Side-chain swaps in an antibody Fv designed against a DUF86 protein

The target is a DUF86 domain-containing protein from Clostridiaceae. Its site is a mostly helical surface where acidic side chains lie beside exposed leucines, with a charged loop joining two of the helices.

Target sequence: MNKERLIKIIEDMQECIVDINECLELLATRKDDKLIIKLSKSSLRQLFVSFHTILEDLCSIVLKEIKKYKIGITLHDSLIILKENGIINEETYVFLEKSRLLRNRISHRYKEPKHEELIEHILTYNNKFEEIVKIAKAYLRD

Starting Fv: VH: QVQLQQSGAELVRPGTSVKVSCKASGYISVLNLIEWIKQRPGQGLEWIGVISVRYSLTNYNEKFRVKATLTADKSSSTAYMQLSSLTSDDSAVYFCARYLDFYWGQGTLVTVSA VL: DIVMTQAAPSVPVTPGESVSISCRSSKSIYDKWIGYPVFWFLQRPGQSPQVLIYRGSNRASGVPDRFSGSGSGTAFTLRISRVEAEDVGVYYCMQNFKSRLTFGSGTRLEIK

The prefixes H: and L: mark the binder's heavy and light chains, and unprefixed residues belong to the target. Numbering is sequential along each chain. All structures and outcomes here are computational predictions, untested by experiment.

In the starting model, the first heavy-chain loop, CDR-H1, hydrogen bonds to target D19 and E22. Heavy-chain side chains cover L26, L35 and L39, H:E35 forms a salt bridge with R30, and CDR-L3 runs along T29 and R30. Each round makes one swap in the incumbent, the best design so far.

Round 1 swaps K to E at position L:98 in CDR-L3, and predicted binding is greatly improved. The lysine's backbone hydrogen bonds to that of target T29, whereas the glutamate only grazes T29 and R30. Nearby, L:N96 gains a hydrogen bond to R30, and L:S99 trades its backbone bond to R30 for a bond to D32. H:Y27 loses its contact with V18 and its bond to the E15 backbone. A negative charge may suit the neighborhood of R30 and K31 better than a positive one, although no new salt bridge appears. This variant becomes the incumbent.

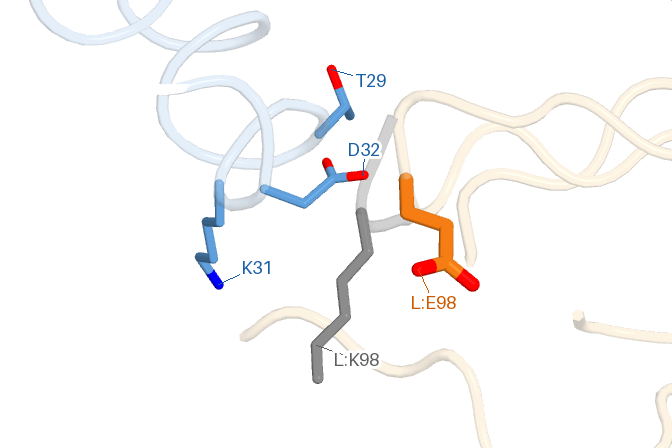
K to E at position L:98, with the old side chain in gray, the new one in orange and target T29, K31 and D32 in blue. These views use one predicted model apiece and draw its polar contacts as dashes; only those that persist from model to model count as bonds in the text.

Round 2 swaps S to H at position L:99, and the variant scores far below the incumbent. The serine hydrogen bonds to target D32. An imidazole ring may fit poorly in its place, but the new complex is too uncertain for its contacts to be read.

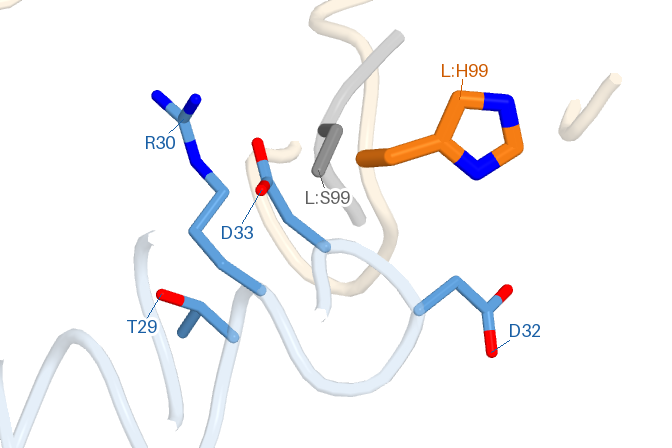
S to H at position L:99, beside target T29, R30, D32 and D33.

In round 3, D to Y at position L:31 in CDR-L1 reduces predicted binding. The aspartate forms a salt bridge with target K31. The tyrosine instead lies against A28 and T29 and hydrogen bonds to the A28 backbone. Elsewhere, L:N96 loses contact with T29, while H:L100 reaches E25 and L:S99 reaches R30. The added packing apparently does not repay the lost charge pair, and the aspartate stays.

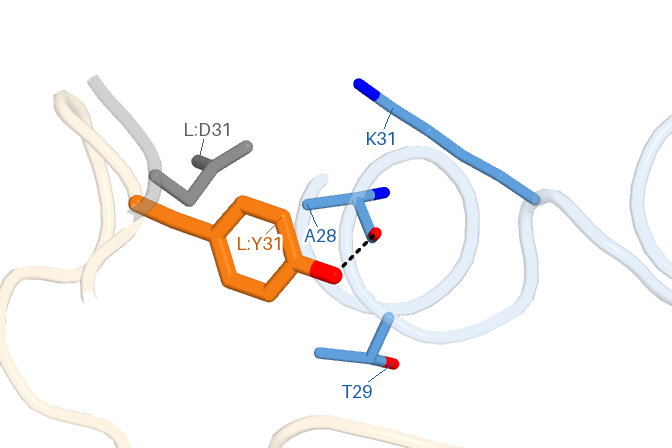
D to Y at position L:31, with target A28, T29 and K31.

Round 4 swaps W to Y at position L:33 in the same loop, leaving predicted binding essentially unchanged. Both rings rest on target L123, which suggests that the smaller aromatic is enough to cover this leucine. New contacts from H:Y99 to E22 and from H:L100 to E25 bring no clear advantage, and the incumbent keeps its tryptophan.

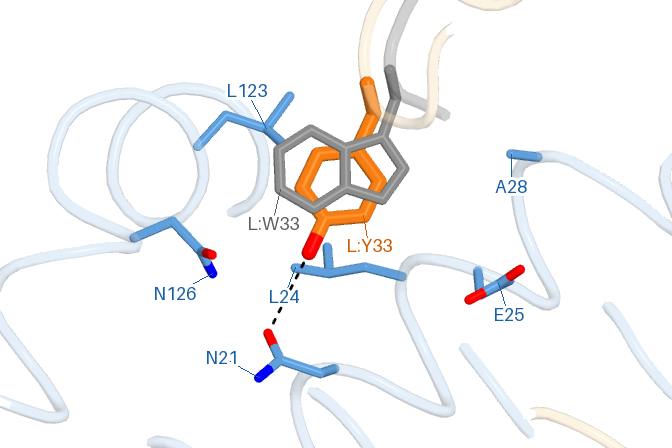
W to Y at position L:33, among target N21, L24, E25, A28, L123 and N126.

With S to R at position L:99, round 5 comes out far behind in the prediction. Arginine could in principle replace the serine's hydrogen bond to target D32 with a salt bridge, but the Fv cannot be placed reliably on the target. The side chain's length, or its charge so close to R30, may be the obstacle.

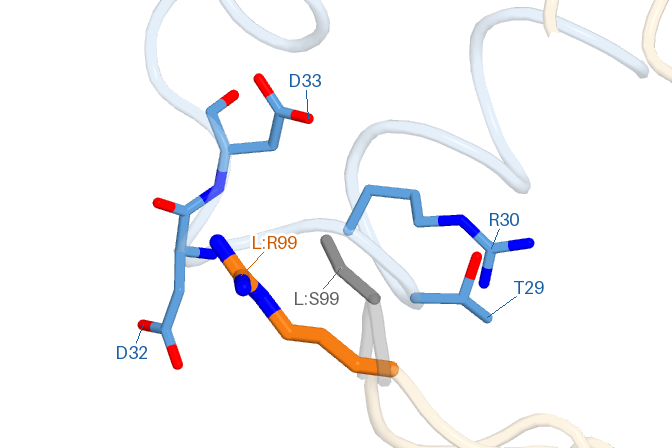
S to R at position L:99, near target T29, R30, D32 and D33.

Round 6 swaps F to Y at position L:97 in CDR-L3, and the variant scores about level with the incumbent. Either ring only brushes target A28 and T29, so the added hydroxyl seems to have little to do. H:Y27 regains contact with V18, but the swap is not carried forward.

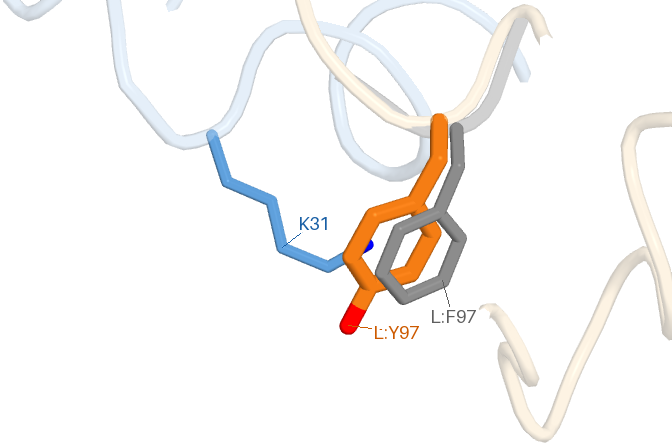
F to Y at position L:97, with target K31.

In round 7, S to G at position L:99 sharply reduces predicted binding. Glycine lacks the serine hydroxyl available to target D32, and again no dependable arrangement of the complex emerges. Bulk alone cannot explain the results at this position, since removing the side chain is also costly. Serine may combine small size, hydrogen bonding and a suitable loop shape in a way that histidine, arginine and glycine do not, and it is retained.

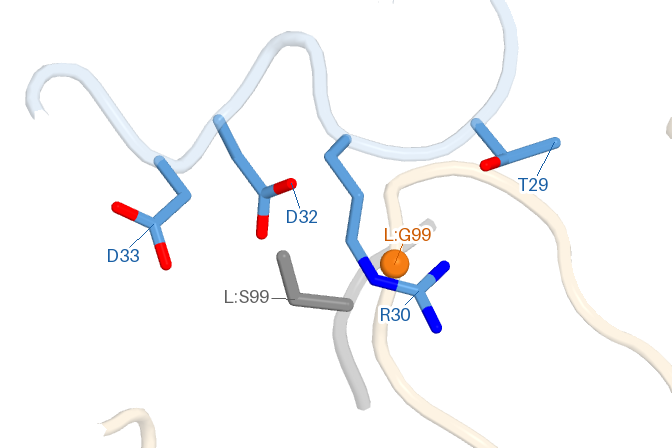
S to G at position L:99, with the variant laid onto the earlier design's pose beside target T29, R30, D32 and D33.

Round 8 swaps Y to I at position H:27 in CDR-H1, and the result scores below the incumbent. The tyrosine lies across target E15 and D19 and hydrogen bonds to D19, while the isoleucine makes no lasting contact. A shorter, nonpolar side chain probably lacks both the reach and the donor that this acidic stretch of helix favors. The tyrosine stays.

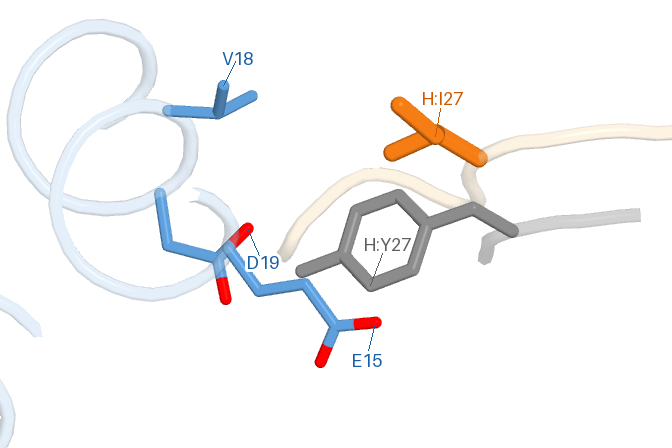
Y to I at position H:27, with target E15, V18 and D19.

Round 9 swaps S to L at position H:52 in CDR-H2 and comes out ahead in the prediction. The serine has no persistent target contact, and the leucine just reaches L39. Around it, H:L31 gains contact with S40, H:Y99 with E22 and H:L100 with V18, while H:V30 loses a backbone hydrogen bond to E22. Because the direct contact is so light, the benefit may come partly from how the heavy-chain loops settle on the helices. H:L52 joins L:E98 in the incumbent.

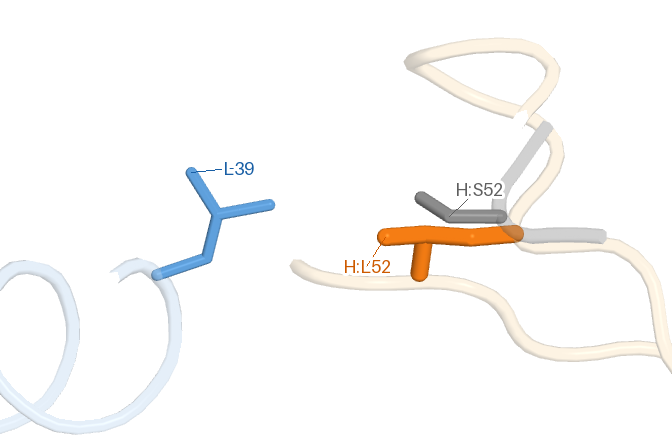
S to L at position H:52, beside target L39.

In round 10, the swap is E to L at position H:35, at the end of CDR-H1, and predicted binding is greatly reduced. The glutamate's salt bridge with target R30 disappears, the leucine finds no steady partner, and the Fv sits differently on the target. This suggests that the charge pair helps fix the orientation of the whole binder. The swap is discarded.

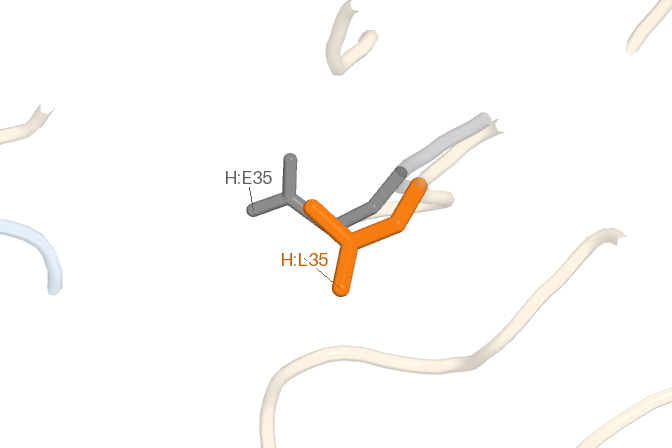
E to L at position H:35, with the old binder laid onto the new pose and no target residue near enough to draw.

Round 11 swaps R to P at position L:100 in CDR-L3, and the variant scores far below the incumbent. Neither residue keeps contact with the target, so direct contacts do not explain the result. The losses appear in the heavy chain: the H:V30 backbone bond to D19, and the packing of H:L31 on S40 and H:Y99 on L26. Proline restricts the backbone and may distort the loop where the two chains meet. The arginine is kept.

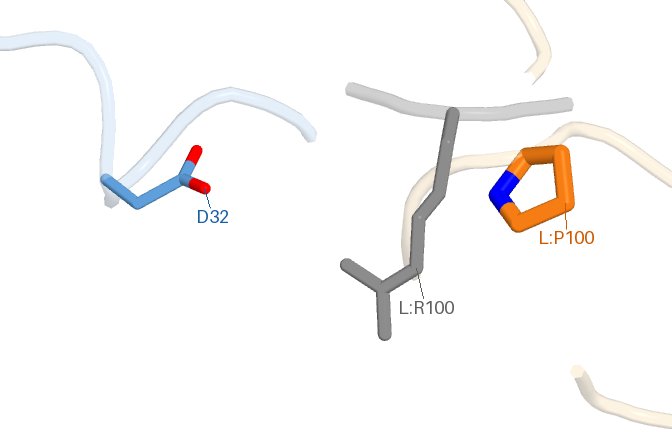
R to P at position L:100, with target D32.

Round 12, Y to W at position H:99 in CDR-H3, comes out behind in the prediction. The tyrosine contacts target E22, E25, L26 and R30 and hydrogen bonds to T29. Tryptophan preserves the contacts with E22, E25 and L26 but gives up T29 and R30. L:N96 and the L:E98 backbone also lose hydrogen bonds to R30, and H:L100 shifts from V18 to E25. The larger ring, lacking a hydroxyl, appears to upset the polar network at the target loop and is not adopted.

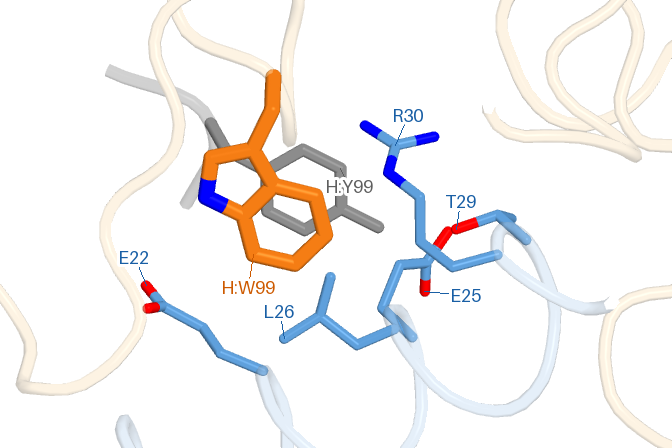
Y to W at position H:99, among target E22, E25, L26, T29 and R30.

Round 13 swaps L to N at position H:100, and predicted binding is strongly reduced. The leucine sits against target V18 and E22. Asparagine only skims E22 and E25, and the neighboring H:Y99 loses contact with E22. Despite the surrounding acids, this spot seems to favor a nonpolar side chain, which can cover valine and the hydrocarbon part of glutamate. The leucine stays.

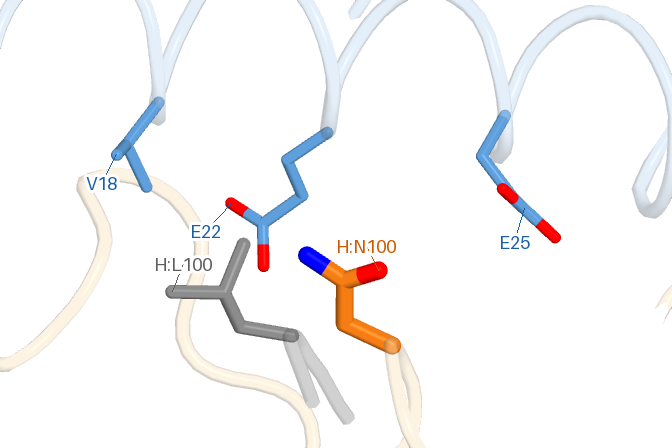
L to N at position H:100, with target V18, E22 and E25.

In round 14, L to H at position H:57 in CDR-H2 scores above the incumbent. The leucine contacts only target L35. Histidine keeps that contact, extends to D33 and I36, and hydrogen bonds to D33, which also gains a bond from H:N59. A flat ring with polar nitrogens plausibly suits this boundary between a hydrophobic patch and an acidic loop residue. The swap is carried forward.

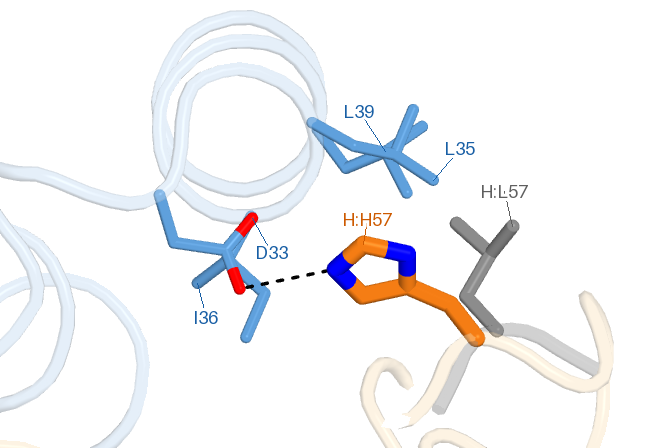
L to H at position H:57, beside target D33, L35, I36 and L39.

Round 15 swaps D to P at position H:101 in CDR-H3, and predicted binding is reduced. Neither side chain engages the target steadily, but the neighbors change: H:Y99 loses its contact with E22 and its bond to T29, and H:L100 leaves V18. L:S99 gains a backbone bond to T29. The proline probably acts indirectly by reshaping CDR-H3, and the aspartate is retained.

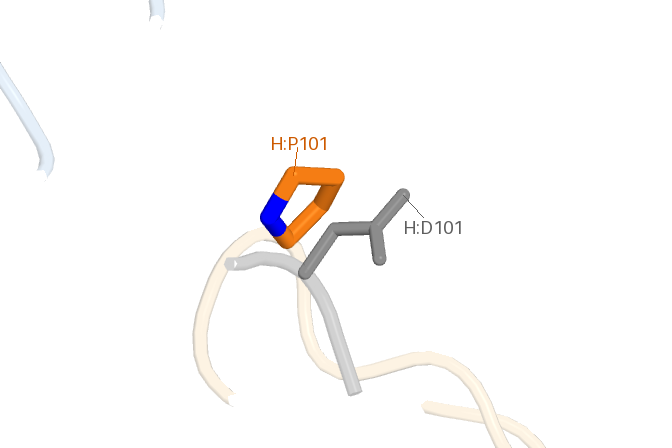
D to P at position H:101, with no target residue near enough to draw.

The best design is the incumbent from round 14, which carries K to E at position L:98, S to L at position H:52 and L to H at position H:57. It scores far above the starting Fv, and its interface is predicted with confidence.

Final Fv: VH: QVQLQQSGAELVRPGTSVKVSCKASGYISVLNLIEWIKQRPGQGLEWIGVILVRYSHTNYNEKFRVKATLTADKSSSTAYMQLSSLTSDDSAVYFCARYLDFYWGQGTLVTVSA VL: DIVMTQAAPSVPVTPGESVSISCRSSKSIYDKWIGYPVFWFLQRPGQSPQVLIYRGSNRASGVPDRFSGSGSGTAFTLRISRVEAEDVGVYYCMQNFESRLTFGSGTRLEIK

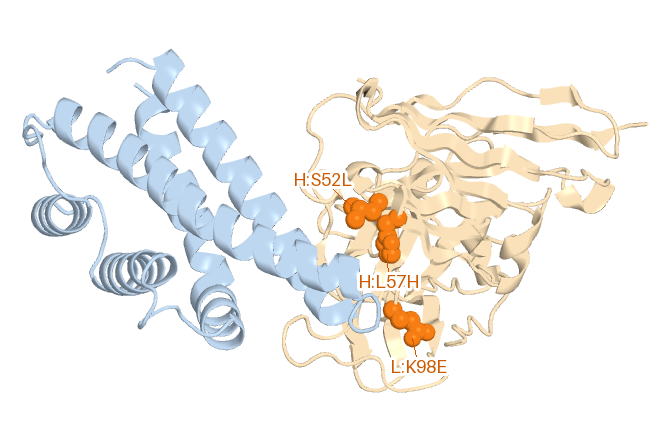
The whole final complex, with the target in pale blue, the binder in pale orange and the side chains that differ from the start as orange spheres.

At the target's charged loop, the predictions favor matched polar partners: acids at H:35 for R30 and at L:31 for K31, tyrosine at H:99 for T29, and glutamate over lysine at L:98. They also favor serine at L:99, although in the final model it rests against R30 and no longer bonds to D32. Histidine at H:57, supported by H:N59, bonds to D33 while covering L35 and I36.

Along the helices, the predictions favor tyrosine at H:27 to reach D19, leucine at H:100 against V18 and E22, and leucine at H:52 near L39. Either tryptophan or tyrosine serves at L:33 against L123. They disfavor trading salt bridges for packing, putting a small polar residue at H:100, enlarging H:99, and enlarging or removing the L:99 side chain. Proline at L:100 or H:101 is also predicted to weaken binding, even though neither position holds the target directly.